The binder covers a mostly greasy patch on the toxin, formed by helical residues, a strand and nearby loops, with a few charged residues among them. The target is a type II toxin-antitoxin system toxin of the RelE/ParE family, from Lactococcus; the sequence shown may be one domain of it. The binder is a nanobody, a single antibody domain that reaches its target mainly through three loops, CDR1 to CDR3. Both chains are numbered sequentially from their first residue.

Target sequence: MAHEFKLVFSEESKRYLKKIYDYIVLNFFSEISARRKVDLLLLGSEVLEKIPELGFDVFQKTGKKFLGMENIRILVIEKYLAVYQIDFEENTINIFRFLNIKTNYLRYLR

Starting nanobody: DVQLQESGGGLVQAGGSLRLSCAASGSNIRFKIMGWWRQAPGKEREFVARITRGGSTDLADSVKGRFTISIDSAENTLALQMNRLKPEDTAVYYCFAFNDILYWGQGTQVTVSS

The two are predicted to dock like this:
Amino acid sequence: MAHEFKLVFSEESKRYLKKIYDYIVLNFFSEISARRKVDLLLLGSEVLEKIPELGFDVFQKTGKKFLGMENIRILVIEKYLAVYQIDFEENTINIFRFLNIKTNYLRYLR
Amino acid sequence: DVQLQESGGGLVQAGGSLRLSCAASGSNIRFKIMGWWRQAPGKEREFVARITRGGSTDLADSVKGRFTISIDSAENTLALQMNRLKPEDTAVYYCFAFNDILYWGQGTQVTVSS
Repeated sequence: MAHEFKLVFSEESKRYLKKIYDYIVLNFFSEISARRKVDLLLLGSEVLEKIPELGFDVFQKTGKKFLGMENIRILVIEKYLAVYQIDFEENTINIFRFLNIKTNYLRYLR
Repeated sequence: DVQLQESGGGLVQAGGSLRLSCAASGSNIRFKIMGWWRQAPGKEREFVARITRGGSTDLADSVKGRFTISIDSAENTLALQMNRLKPEDTAVYYCFAFNDILYWGQGTQVTVSS
């Protein structure tokens, strides 16, 4: 039985979604493509409500914490990373950031 | 790159059956997890079913006992057998597949008439 987790998006993650949307509209002149990309990230994140541990545990995989935080997981959604934490007390999936897979996310590990 | 293609959607009378398929093109990756989500008009997207490479399955309560999920691991072909369909099963059905990267299909329309 899947857990009943709910997504919670940080302000930074919401700003990133807007940045992706705006970038595609301004550079590729396509609101359809922009919407499709944002929907990809939203749909991918919603999988975590049913499969919370789908993303890899950053510390277990790398030996380092993400921005000093424990229990951070990363789910790769096509060419993007969703950085999140599972809150078992509140039954929430807290999405902290989205990153493009080409981003040097190693700068966030310490 | 991996592309997921759904097929088998369509119009069916209530009480009928449909079989959806999802195949990966451009790769022979053995996915660890595959499954289905759906979205009805004006409603939030919802989980339908998932299956792991080891054969473990999980289905939403609303479809349990009526839907069966399976994969052919040799061909990376996912199927969803939908029996005793109801009008509330009307939705766009999206395939997903995961092997370290999560991929989505384009969606296939299922319409169940009264």

Structures and outcomes alike are computed, so every effect on binding described here is a prediction from a model, not a measurement. Whether any of these designs really binds is unknown.

In the starting model, CDR3 does much of the work. The binder's F96 meets the target's I51, F98 sits against L54 and L75, I101 covers V76 and E78, and L102 fills a spot lined by G44, V47 and I77. L102 also pairs backbone to backbone with V76 and E78. I33 in CDR1 and R50 in CDR2 both touch I51. From the framework, W37, F47 and W104 add bulk, and R45 forms a salt bridge with the target's E46.

Each mutant below is compared with the reference, meaning the best design so far.

## Y103H

Bottom line on Y103H: poorer predicted binding. Y103, near the end of CDR3, makes only slight contact with the target's E78 in the reference. The model finds no reliable placement for the mutant, so H103 has no contacts to compare. So slight a starting contact doesn't explain the loss. The reference stays as it was.

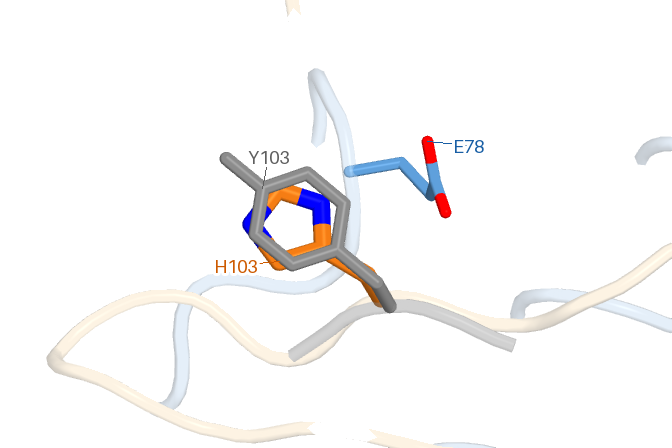
Y103H beside the target's E78, with the old side chain in gray, the new one in orange and the target in blue. In every panel, a dashed line is a polar contact in that particular model; some don't hold up in repeat predictions, and the text doesn't count them.

## L102V

With L102V, the binder is predicted to hold the target less firmly. L102 is the CDR3 residue set among the target's G44, V47 and I77. Valine is just as greasy but shorter, so it probably fills that spot less well. The mutant's pose is too uncertain to show what V102 touches. The swap is dropped.

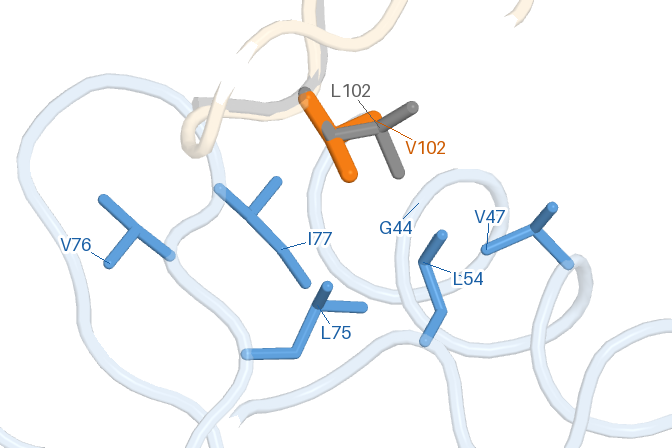
L102V among the target's G44, V47 and I77.

## L102S

If L102S is introduced, the expected verdict for binding is impairment. The same leucine is replaced, this time by a side chain that is both small and polar. Serine offers little to the greasy V47 and I77, which likely counts against it. No trustworthy pose emerges, so the fate of the backbone pairing with V76 and E78 is unknown. The reference is unchanged.

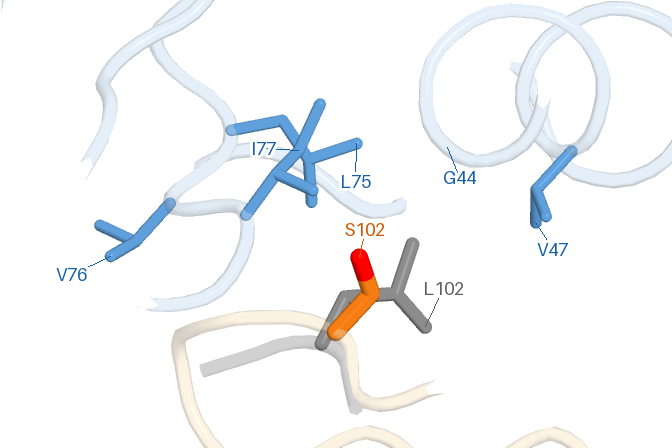
L102S near the target's G44, V47 and I77, with the mutant laid onto the earlier design's pose.

## I101N

I101N, when placed in the reference, is predicted to shift binding unfavorably. I101 is the CDR3 neighbor of L102 and lies against the target's V76 and E78. Asparagine is polar, and giving up isoleucine's greasy surface beside V76 is a plausible cost. The model can't place this mutant with confidence. The swap isn't kept.

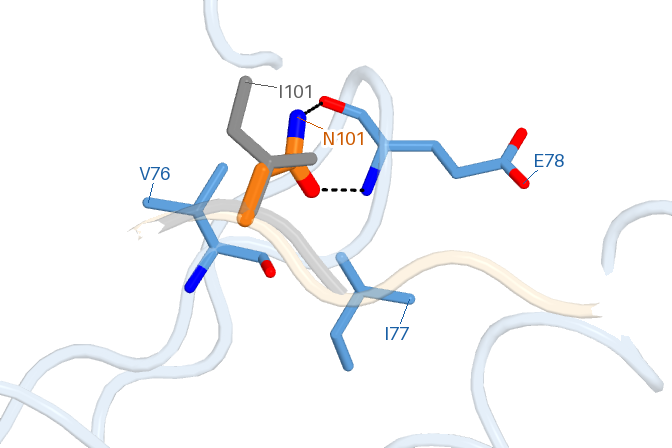
I101N facing the target's V76 and E78.

## F96P

As for F96P, the binder ends up binding worse in the prediction. F96, in CDR3, lays its aromatic ring against the target's I51. Proline has no aromatic ring and is much smaller, so that contact probably shrinks. It also stiffens the backbone, but with no dependable pose the two effects can't be separated. The reference carries on without it.

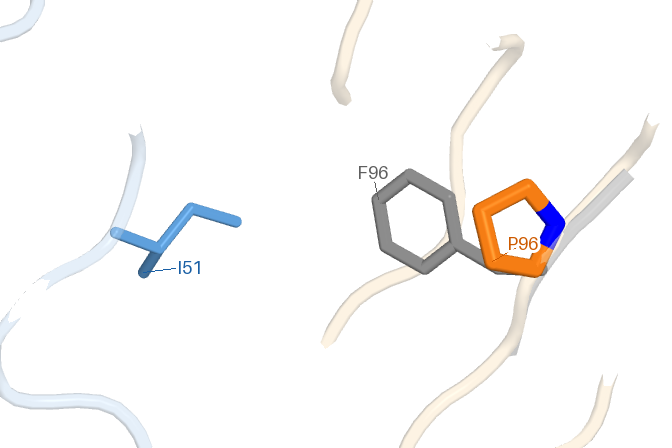
F96P near the target's I51, with the mutant laid onto the earlier design's pose.

## Y103E

Bottom line on Y103E: poorer binding, as predicted. This swap returns to the tyrosine that lightly touches the target's E78. Glutamate brings a negative charge close to another one, and repulsion is a likely part of the loss. The mutant's placement is unsettled, so this remains an inference. The reference stands.

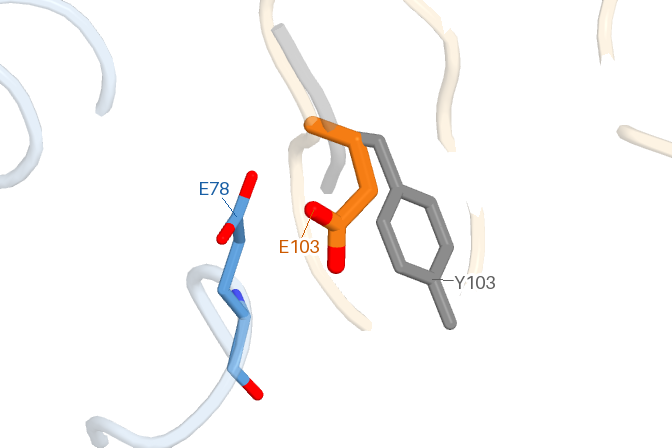
Y103E beside the target's E78, with the mutant laid onto the earlier design's pose.

## I101M

With I101M, the binder is expected to hold the target less firmly. Methionine keeps the position greasy, yet the mutant still falls behind. In the reference, I101 rests on the target's V76 and E78. Methionine is longer and unbranched, so it may not fit where the compact isoleucine does. Its own contacts can't be read, as the pose isn't reliable. The swap is set aside.

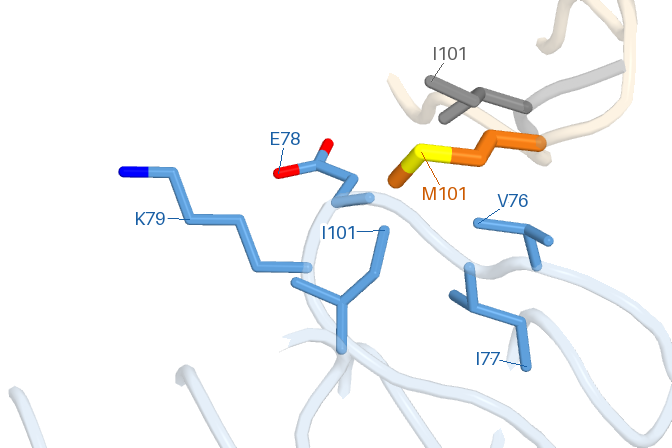
I101M facing the target's V76, I77 and E78, with the mutant laid onto the earlier design's pose.

## L102D

If L102D is introduced, the predicted verdict for binding is impairment. Here the leucine between the target's G44, V47 and I77 becomes a charged aspartate. Burying a charge against greasy side chains usually costs energy, which would fit the result. The model gives no firm position for D102. The reference remains the starting design.

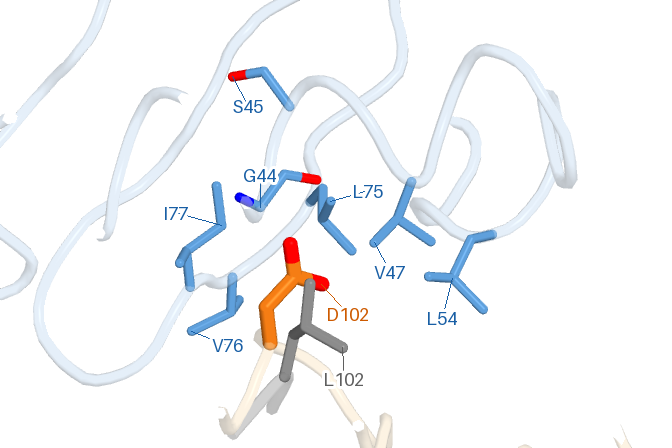
L102D among the target's G44, V47 and I77, with the mutant laid onto the earlier design's pose.

## F96W

F96W, when placed in the reference, is predicted to shift binding favorably. F96 touches the target's I51; W96 instead lies against V47. Elsewhere, the binder's D1 gains a salt bridge with the target's K79, R45 now packs against E46, and L102 reaches L75. Tryptophan's larger aromatic surface plausibly helps, though the model doesn't show how much each change contributes. F96W is carried forward, so the reference now has W96.

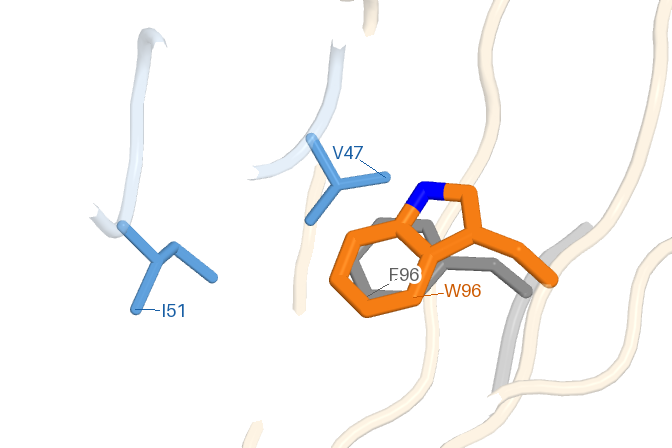
F96W near the target's V47 and I51.

## F98R

As for F98R, the binder ends up binding far worse, by prediction. F98, in CDR3, packs its ring against the target's L54 and L75. Arginine puts a positive charge beside two greasy leucines, a poor match that likely drives the large drop. No dependable pose is available for R98. The reference keeps its phenylalanine.

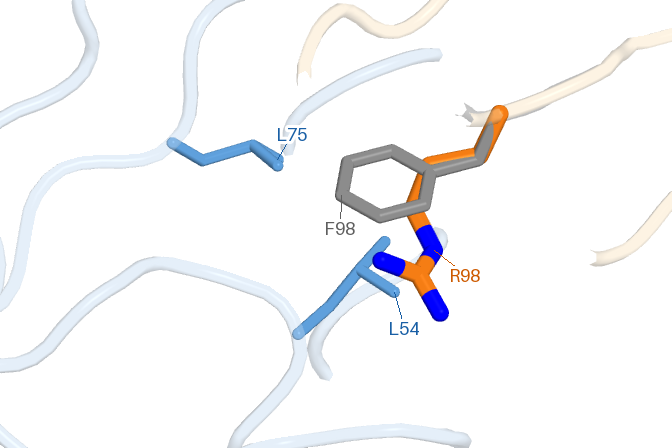
F98R near the target's L54 and L75, with the mutant laid onto the earlier design's pose.

## I101V

Bottom line on I101V: predicted binding is about the same. V101 rests on the target's V76 and E78, just as I101 does. Valine is slightly smaller but has the same branched, greasy character, which probably explains why so little changes. With no clear gain, the swap isn't carried forward, and I101 stays in the reference.

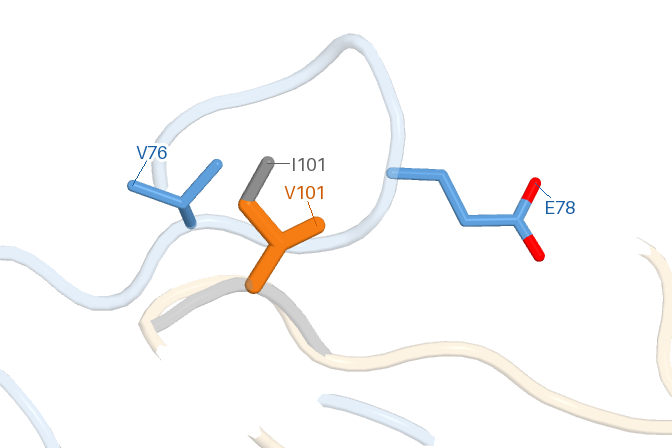
I101V against the target's V76 and E78.

## F98E

With F98E, the binder is predicted to hold the target less firmly. The phenylalanine beside the target's L54 and L75 is replaced by a negatively charged side chain. As with arginine here, charge appears to suit this greasy spot badly, whatever its sign. The mutant has no settled pose, so its contacts are unknown. F98 stays.

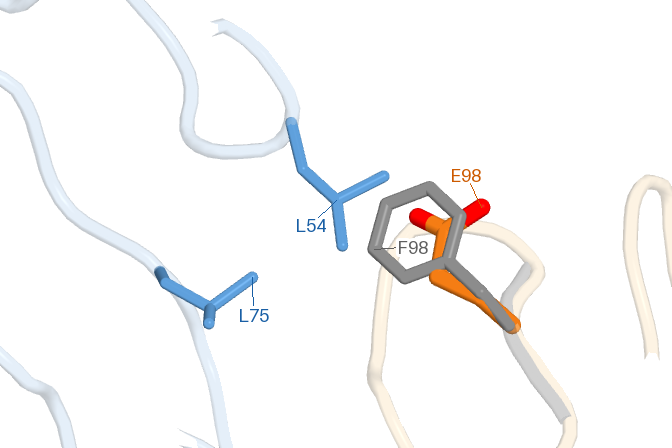
F98E near the target's L54 and L75.

## R50H

If R50H is introduced, the predicted verdict for binding is improvement. R50 sits in CDR2 and packs against the target's I51, and H50 does the same. The listed contacts therefore don't explain the gain. One possibility is that histidine, smaller and usually less charged, sits more easily near the target's positive K50. The swap is kept, and the reference now carries F96W and R50H.

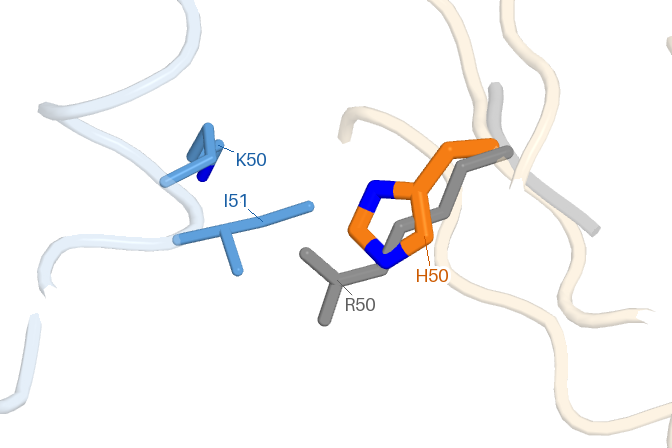
R50H near the target's K50 and I51.

## I33G

I33G, when placed in the reference, is predicted to shift binding strongly in the unfavorable direction. I33, in CDR1, packs against the target's I51. Glycine has no side chain to do so, and G33 keeps no lasting contact. W96 picks up I51, but R45 loses its packing against E46. Losing isoleucine's greasy bulk is the likely main cost, and W96 doesn't make up for it. The reference is unchanged.

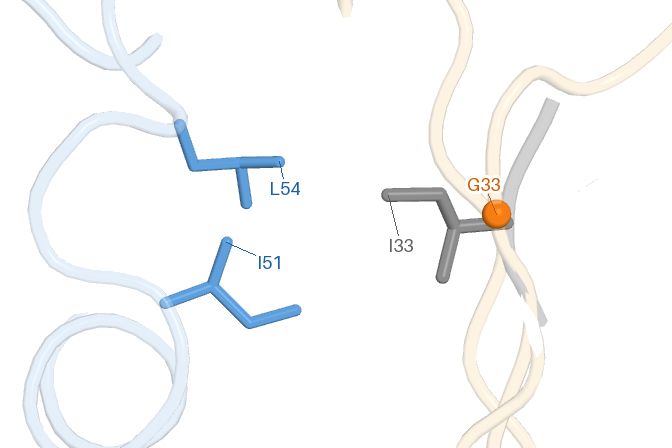
I33G near the target's I51 and L54.

## Y103A

As for Y103A, the binder ends up binding far worse in the model. In the current reference, Y103 packs against the target's E78, a fuller contact than in the starting design. A103 has no steady contact, and neighboring I101 also lets go of E78. Alanine is probably too small to replace the tyrosine's bulk. The swap is dropped.

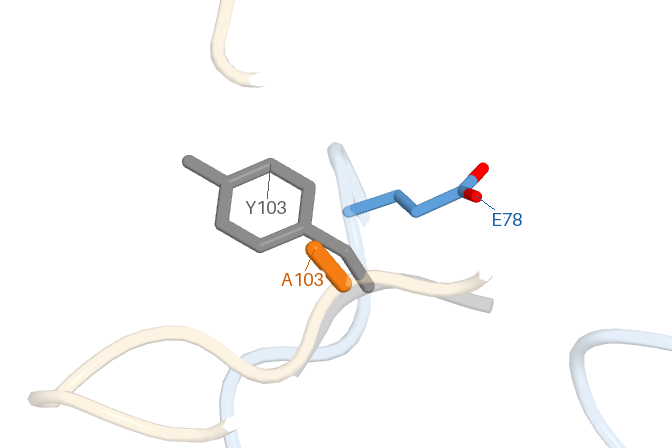
Y103A beside the target's E78.

## L102M

Bottom line on L102M: improved binding, as predicted. In the reference, L102 touches the target's G44 and I77. M102 keeps both and adds V47 and L75, while its backbone pairing with V76 and E78 remains. W96 also regains I51. Methionine's longer, greasy side chain likely reaches more of this pocket. The swap is kept, and the reference now combines F96W, R50H and L102M.

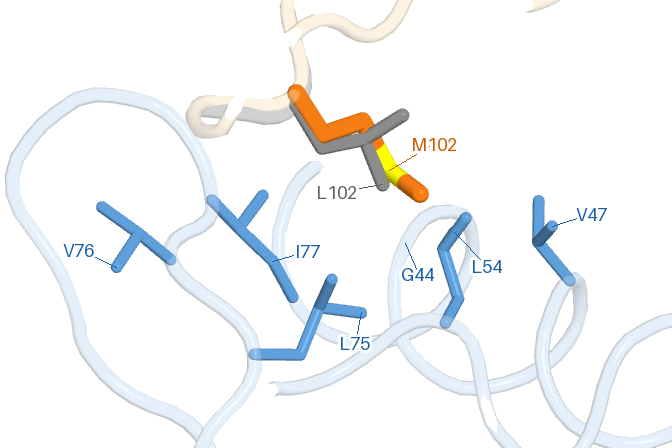
L102M among the target's G44, V47, L75 and I77.

## I33R

With I33R, the binder is expected to hold the target less firmly. I33 only grazes the target's I51 and L54 in this reference, whereas R33 packs against I51. More contact doesn't bring better predicted binding here. Arginine's charge may be poorly placed beside greasy residues. The reference keeps I33.

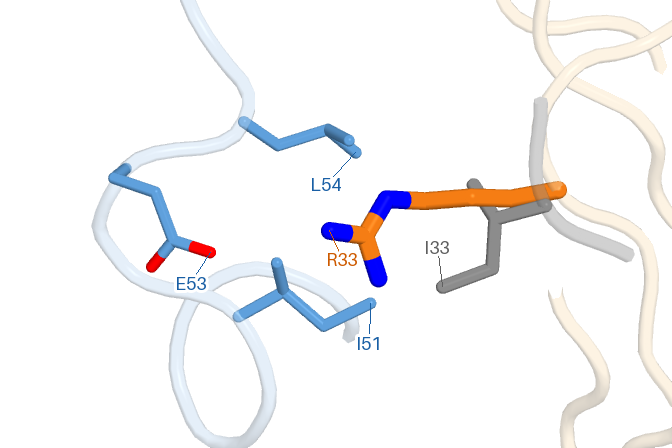
I33R near the target's I51, E53 and L54.

## The best design

The best design overall is the reference with R50H, F96W and L102M, predicted to bind far better than the starting nanobody.

Final nanobody: DVQLQESGGGLVQAGGSLRLSCAASGSNIRFKIMGWWRQAPGKEREFVAHITRGGSTDLADSVKGRFTISIDSAENTLALQMNRLKPEDTAVYYCWAFNDIMYWGQGTQVTVSS

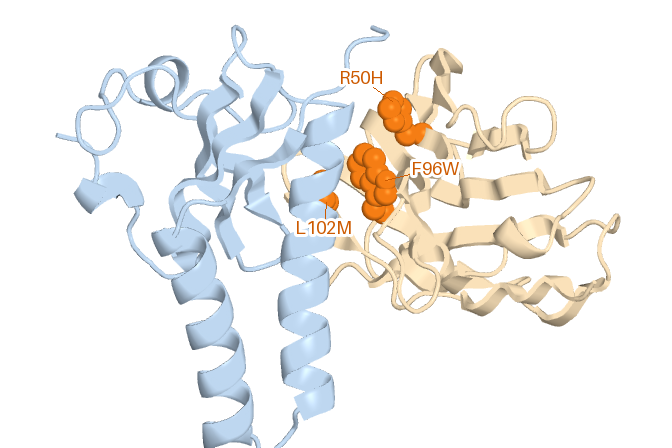
The whole complex, with the target in pale blue, the binder in pale orange and the three changed side chains as orange spheres.

## What this target wants from a binder

The predictions favor a greasy CDR3 with a specific shape at each position. At 102, a long, flexible, greasy side chain does best: methionine beats leucine, while valine, serine and aspartate all fall short. At 101, compact branched residues suit V76 and E78; isoleucine and valine are about equal, but methionine and asparagine are worse. At 96, a large aromatic is favored over proline, with tryptophan ahead of phenylalanine.

Position 98 should stay aromatic beside L54 and L75, since either charge hurts. Tyrosine at 103 is worth keeping: histidine, glutamate and alanine all lose, even though its contact with E78 varies between models. In CDR1, I33 is preferred to both glycine and arginine. At 50, histidine looks better than arginine, but the reason is unclear and nothing else was tried.

The framework residues W37, R45, F47 and W104 also touch the target in the final model, with R45 still bridged to E46. They were never varied, so keeping them is a cautious choice, not a tested lesson. Above all, avoid placing charge or small polar groups against the greasy patch, and don't take an extra contact as proof of a better binder.